Q: What is the target?

A: It is ribosomal-protein-alanine N-acetyltransferase from Pseudoteredinibacter isoporae. The site is a mostly helical surface with an adjoining loop.

Q: The target sequence is: MIVKPLAINHLQALLQFELENRAWFESLIEPRGDDFYTLDGVAAHIGEWVEKVHQGRAYSVLLFDEDVVVARGNLKGISDGSAEVGYRVAQQQGSKGLASLCLSHLISEARNTFKLRELQARVLDNNPASFRVLQKQGFEKFECLPESINIQGQDWNCVGLRKFPL

The starting 82-residue minibinder is: SERASAEDAKVLDAFMEILQEEHPGLRPKNLVRIALFLIRNPGALREFERIFKENSDPEVVAEKMEKILREHGLDIKFTADQ

How are its variants judged?

A: Structures and binding changes alike are computed predictions, not laboratory measurements. Each variant is built on and compared with the reference, the best design so far.

Q: Binder Ala9, in helix 1, rests against target Gln12 and Leu39. Is A9Q bad news for binding?

A: Yes, predicted binding falls, and no reliable pose emerges. Glutamine may be too long for this spot.

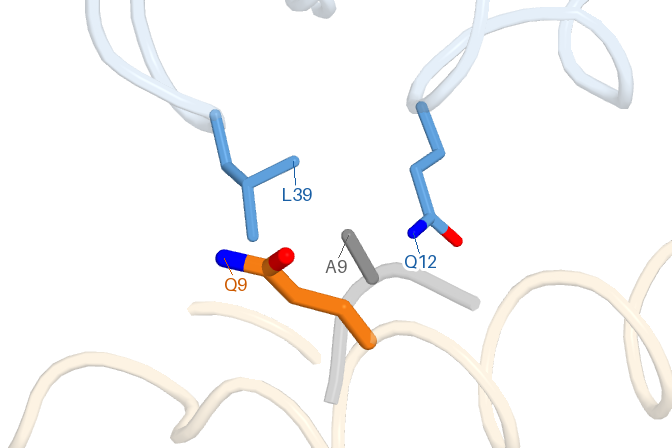
A9Q beside target Gln12 and Leu39, with the old side chain gray, the new orange and target residues blue. Only one of the repeated predictions is pictured each time, with dashes for its possible hydrogen bonds; the text goes by what most predictions agree on, which may be fewer bonds.

Q: Binder Ala4 grazes target Leu39, while Asp13 contacts target Asn9 and hydrogen-bonds to the target's Gln12 backbone. Should I prioritize A4M with D13W?

A: No, expected binding drops and the placement becomes uncertain. Tryptophan may crowd a polar contact, though either replacement could be responsible.

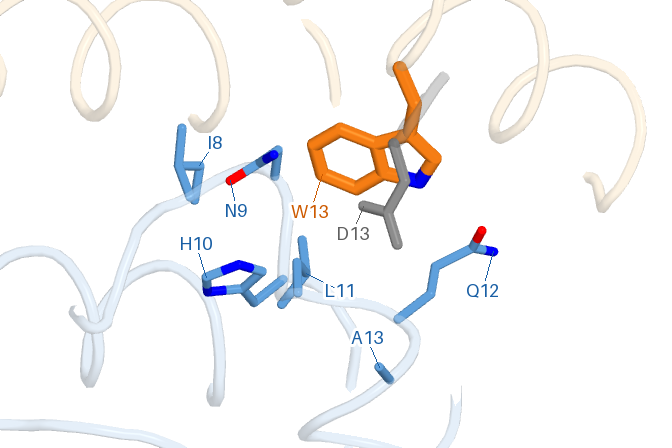
D13W beside target Asn9 and Gln12.

Q: In binder helix 2, Leu31 brushes target Ile8, and Ile39 meets target Leu11, Leu39 and Asp40. Is L31E with I39T stronger or weaker?

A: Weaker, by prediction, with no dependable pose. Making both side chains polar probably erodes hydrophobic packing.

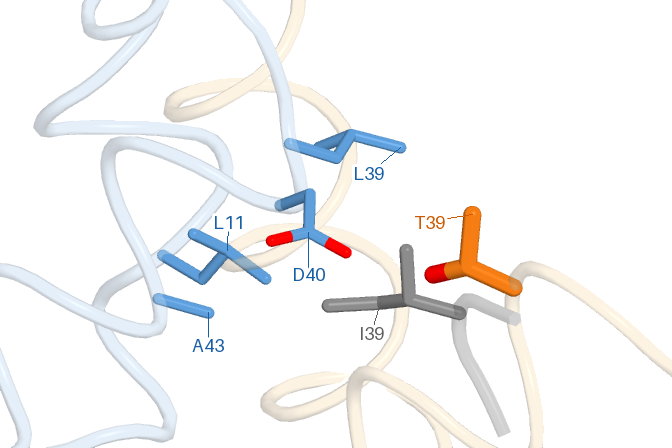
I39T overlaid on the reference pose, near target Leu11, Leu39 and Asp40.

Q: Binder Val61, in helix 4, has no lasting target contact. V61I: good idea or bad?

A: Neither, really. Modelled binding holds steady, presumably because isoleucine also stays clear of the target.

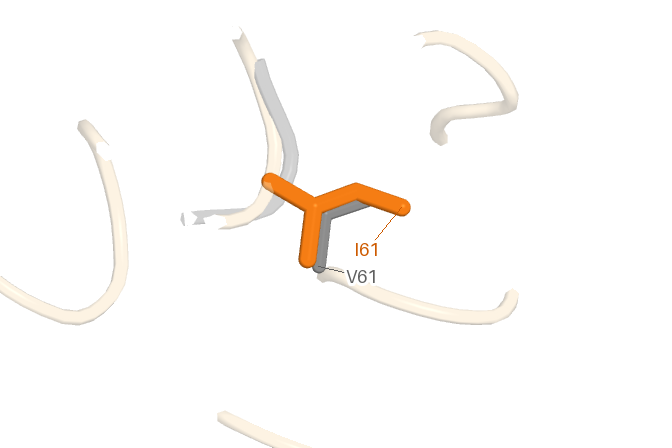
V61I, with no target residue close enough to draw.

Q: Binder Lys29 skims target Val50 and Glu51, and Arg40 forms a salt bridge with target Asp40. Is K29F with R40E bad news?

A: Yes, computed binding declines, leaving no trustworthy pose. Glutamate plausibly repels target Asp40, but phenylalanine may contribute.

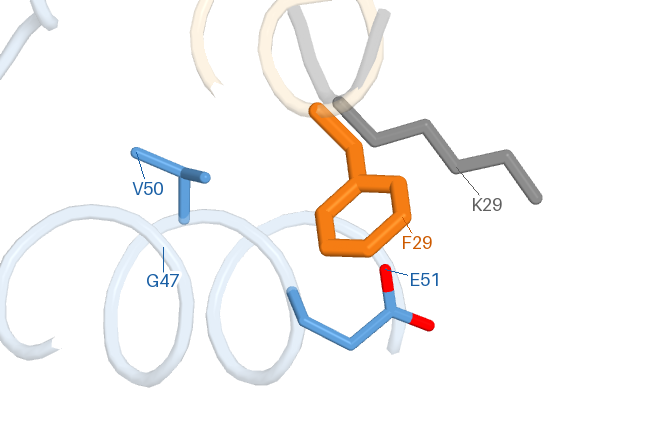
K29F near target Gly47, Val50 and Glu51.

Q: Binder Gln20, in helix 1, only just reaches target Asn9. Does Q20I deserve priority?

A: Yes, predicted binding rises sharply, making this the reference. Ile20 packs against target Asn9, binder Asp13 gains a hydrogen bond to the target's Leu11 backbone, and binder Arg27 pairs with target Glu51. The branched hydrophobic side chain may seat the helix better against the loop.

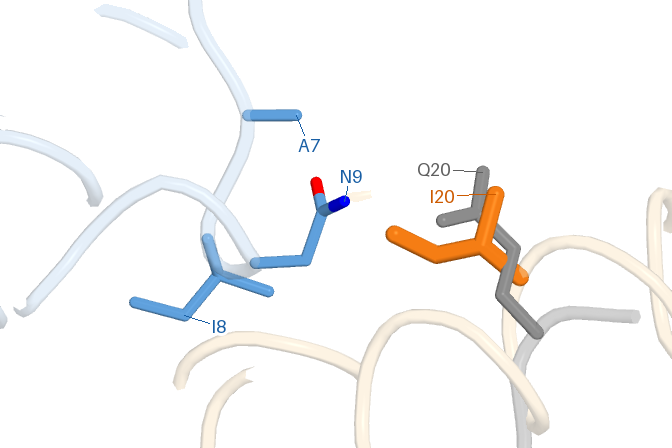
Q20I beside target Ala7, Ile8 and Asn9.

Q: Binder Asp13 now bonds to the backbone of target Leu11 and Gln12, and Ala35 touches target Ile8. Is D13S with A35G stronger or weaker?

A: Neither; predicted binding is about equal, so the reference stays. Ser13 keeps only the Gln12 bond, Gly35 loses its contact, and binder Arg27 loses its bridge. New packing, of binder Leu12 on target Leu11 and binder Ile39 on target Asp40, may compensate.

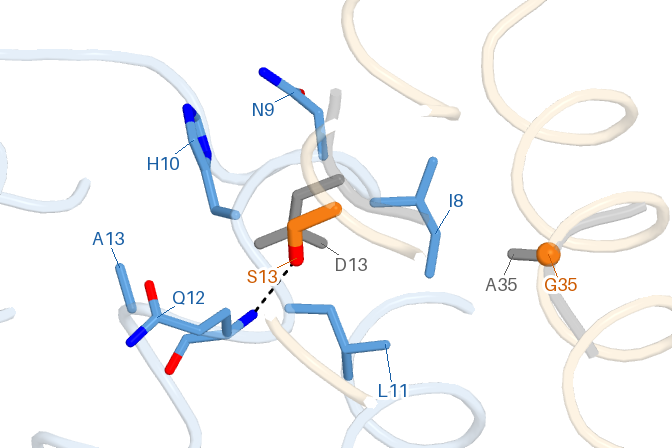
D13S and A35G near target Ile8, Leu11 and Gln12.

Q: Binder Ala4, in a loop, now lacks any steady contact. A4L: good idea or bad?

A: Bad; modelled binding drops. Leucine does reach target Leu39, so the contacts don't explain the loss.

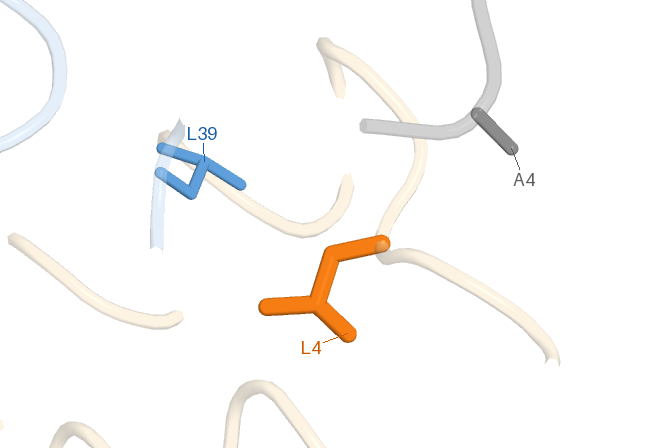
A4L near target Leu39, with the old binder overlaid on the new pose.

Q: Binder Ala9 still meets target Gln12 and Leu39, while Glu66, in helix 4, has no stable target partner. Is A9Q with E66A bad news?

A: Yes, predicted binding falls steeply, without a credible pose. Since A9Q also hurts alone, crowding there is the likelier cause.

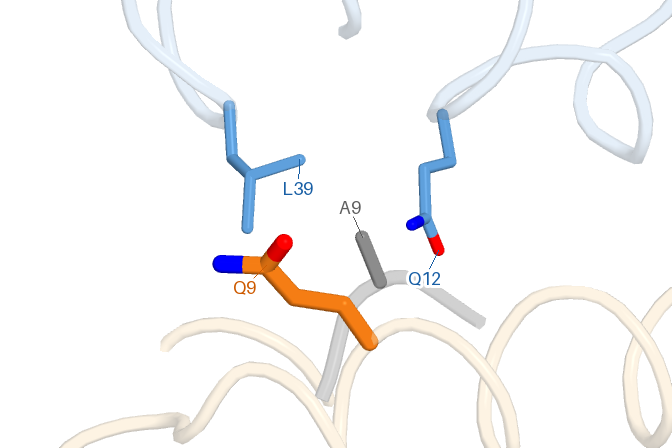
A9Q beside target Gln12 and Leu39.

Q: Binder Lys10 grazes target Gln12, and Val32 lies against target Ile8 and Gly47. Should I prioritize K10Y with V32L?

A: No, expected binding falls. Tyr10 packs against and hydrogen-bonds to target Gln12, but Leu32 trades target Ile8 for Ala43, which binder Leu36 stops touching. Disturbed helix 2 packing may outweigh the gains.

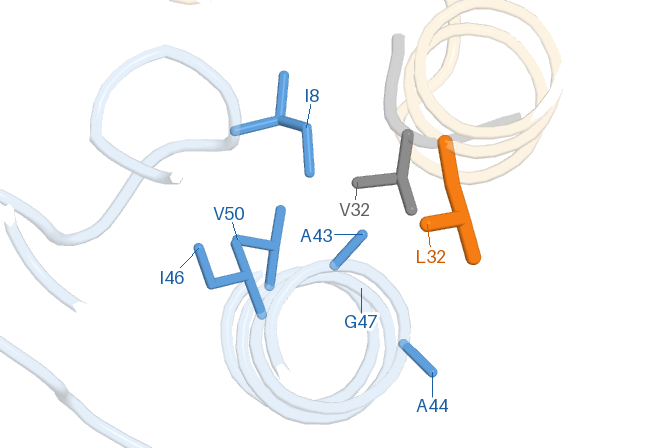
V32L among target Ile8, Ala43 and Gly47.

Q: V32I with R40Q alters that same valine and the arginine bridging to target Asp40. Stronger or weaker?

A: Weaker, by prediction. Ile32 keeps valine's partners, but Gln40 loses the bridge, and binder Arg27 parts from target Glu51. Lost charge pairing seems the likeliest reason.

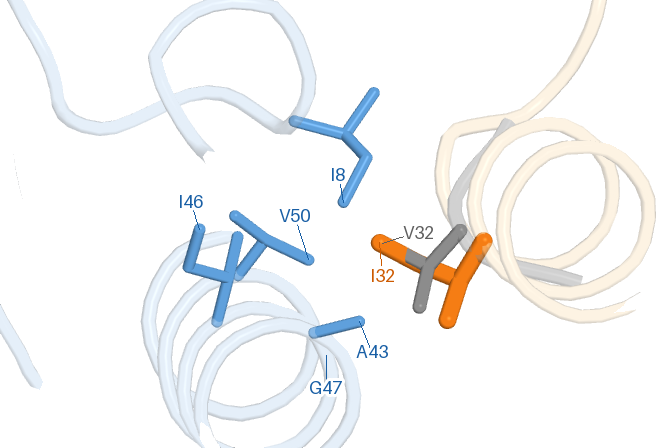
V32I near target Ile8 and Gly47.

Q: Binder Ala9 sits against target Gln12 and Leu39, and binder Leu12 brushes target Leu11. A9Q with L12Y: good idea or bad?

A: Bad; computed binding plunges, and the binder finds no reliable placement. Glutamine at position 9 is again suspect, so tyrosine's own effect is unclear.

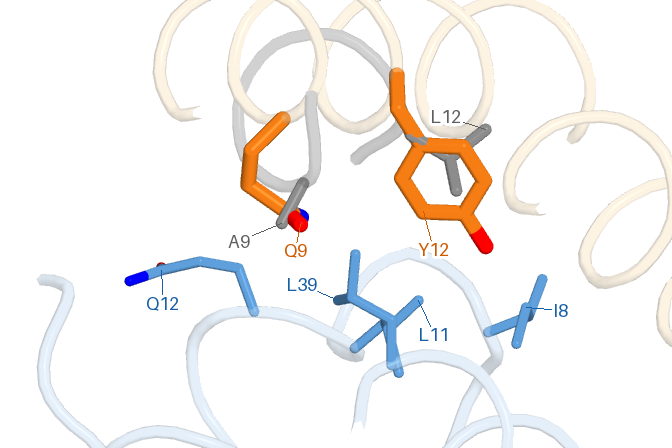
A9Q and L12Y overlaid on the reference pose, near target Leu11, Gln12 and Leu39.

Q: Binder Asp13 holds the target's Leu11 and Gln12 backbone, while binder Ala80, in a loop, makes no steady contact. Is D13S with A80P bad news?

A: No, it's good news: predicted affinity rises, and this becomes the reference. Ser13 keeps the Gln12 bond, and Pro80 stays off the target. As with the earlier serine variant, binder Leu12 and Ile39 gain packing while Arg27 loses its bridge. Retaining binder Ala35 or stiffening the loop might explain the difference, but neither replacement is isolated.

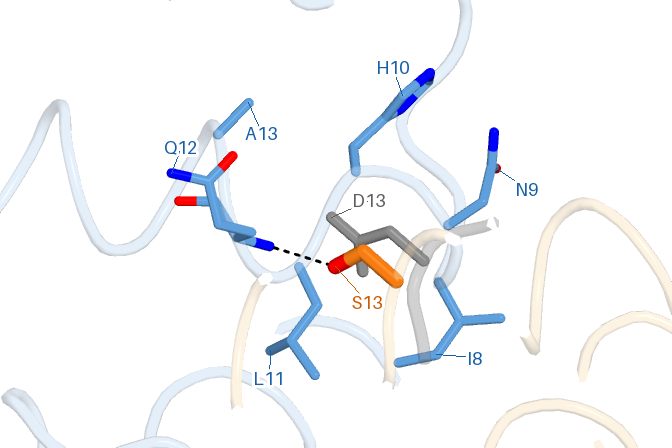
D13S beside target Asn9, Leu11 and Gln12.

Q: Binder Met16, in helix 1, lies against target Ile8 and Asn9, and binder Arg40 pairs with target Asp40. Should I prioritize M16R with R40Y?

A: No, expected binding falls sharply, with no dependable pose. Putting a charge beside hydrophobic target Ile8 and removing the charge that faces target Asp40 could both be costly.

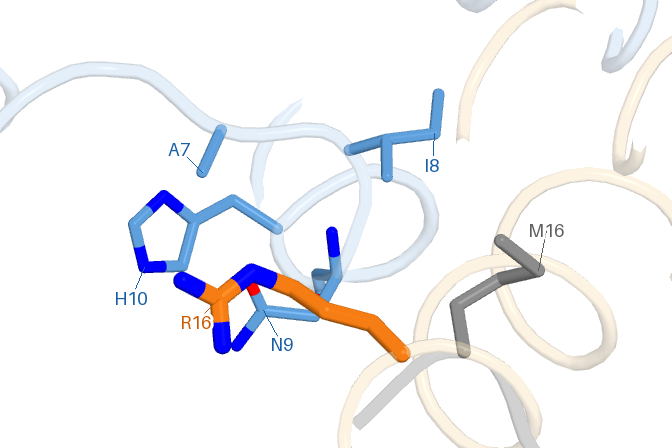
M16R overlaid on the reference pose, near target Ile8 and Asn9.

Q: Binder loop residues Arg3 and Ala4 have no lasting target contacts. Is R3L with A4K stronger or weaker?

A: Stronger, by prediction, so it becomes the reference. Both new side chains only graze target Leu39, and binder Glu2 comes close to the like charge of target Asp40. These contacts don't readily explain the gain.

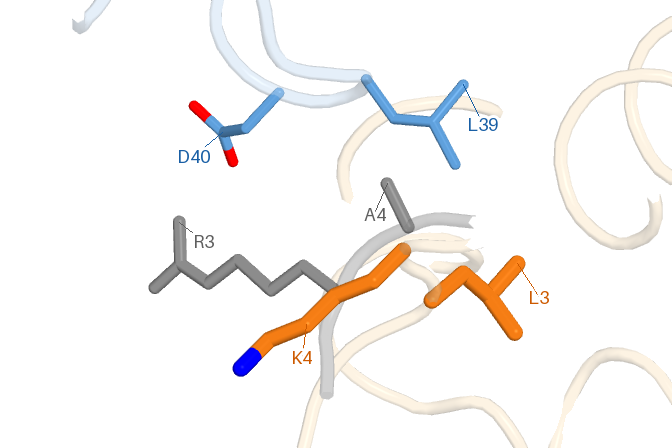
R3L and A4K near target Leu39 and Asp40.

Q: Binder Ile18, in helix 1, has no steady target partner, while Arg40 bridges to target Asp40. I18K with R40K: good idea or bad?

A: Good; modelled affinity rises, and this is the new reference. Lys40 keeps the salt bridge, and Lys18 stays off the target. Binder Glu17 gains contact with target Asn9, and binder Glu2 leaves target Asp40, although binder Ala9 loses target Leu39. Relieved repulsion may help, but neither replacement can be credited alone.

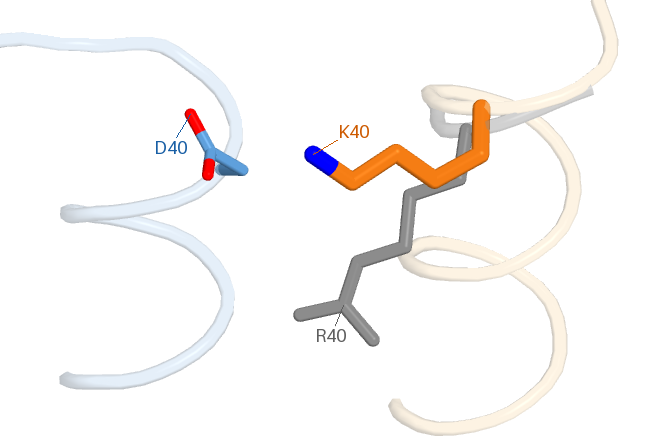
R40K beside target Asp40.

Q: Binder Ala9 now rests only on target Gln12. Is A9F bad news?

A: Yes, predicted binding drops steeply. Phe9 touches target Gln12 and Leu39, but binder Leu12 loses target Leu11, binder Met16 loses target Ile8, and binder Ser13 moves its bond from the target's Gln12 backbone to Asn9. The ring probably levers helix 1 out of position.

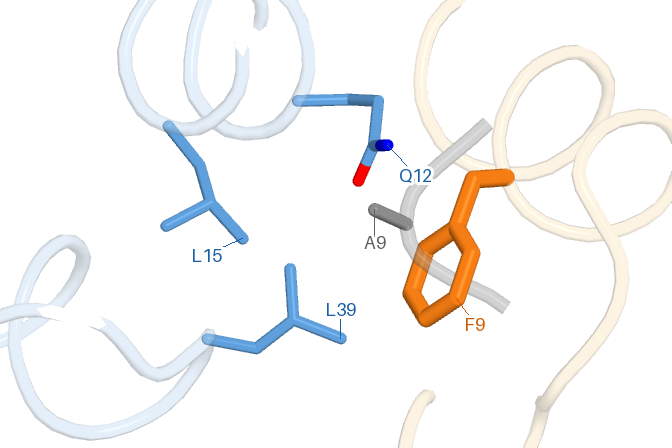
A9F among target Gln12, Leu15 and Leu39.

Q: Binder Ala9 meets target Gln12, and binder Ile20 meets target Asn9. Does A9Y with I20M deserve priority?

A: No, computed binding is far weaker. Tyr9 adds target Leu39, and Met20 spreads across target Ala7, Ile8 and Asn9. Yet binder Ser13 again switches partners, binder Leu12 loses target Leu11, and binder Val32 loses target Gly47. The resemblance to A9F suggests that bulk at position 9 is the main cause.

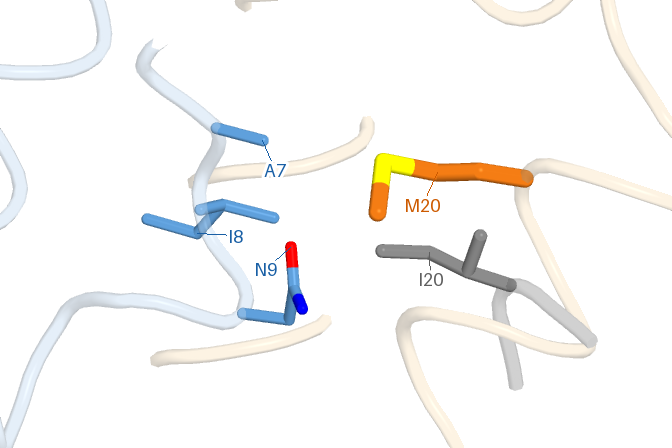
I20M beside target Ala7, Ile8 and Asn9.

Q: Which design is best overall?

A: The one carrying R3L, A4K, D13S, I18K, Q20I, R40K and A80P. Its interface is confidently modelled, and it is predicted to bind far better than the start.

Its sequence is: SELKSAEDAKVLSAFMEKLIEEHPGLRPKNLVRIALFLIKNPGALREFERIFKENSDPEVVAEKMEKILREHGLDIKFTPDQ

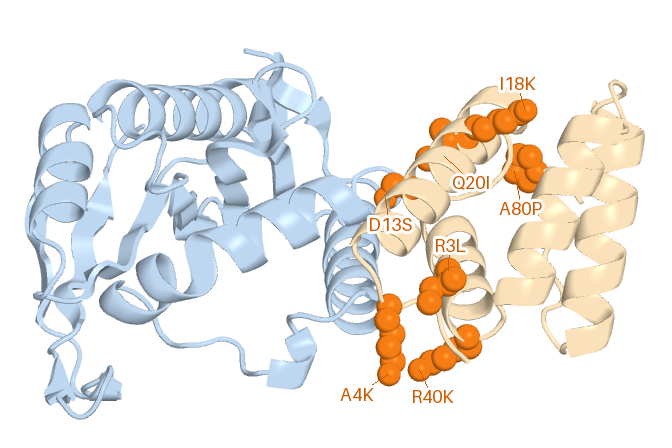
The final complex, with the target pale blue, the binder pale orange and side chains that differ from the start as orange spheres.

Q: What does this target want from a binder?

A: The predictions favor two helices fitted closely around target Ile8 and Leu11. On binder helix 1, they favor small Ala9 against target Gln12, a short polar residue at 13 bonding to that residue's backbone, and hydrophobic Leu12, Met16 and Ile20 along target Leu11, Ile8 and Asn9. Isoleucine at 20 gives the clearest predicted gain from a single replacement.

On binder helix 2, they favor keeping Val32 and Ala35 on target Ile8, Leu36 on target Ala43, and Ile39 on target Leu39, with lysine or arginine at 40 facing target Asp40.

They disfavor larger side chains at binder position 9 and, judging only from paired replacements, losing the positive charge at 40 or making 16, 31 or 39 polar. An added contact is not enough, especially when it displaces existing ones.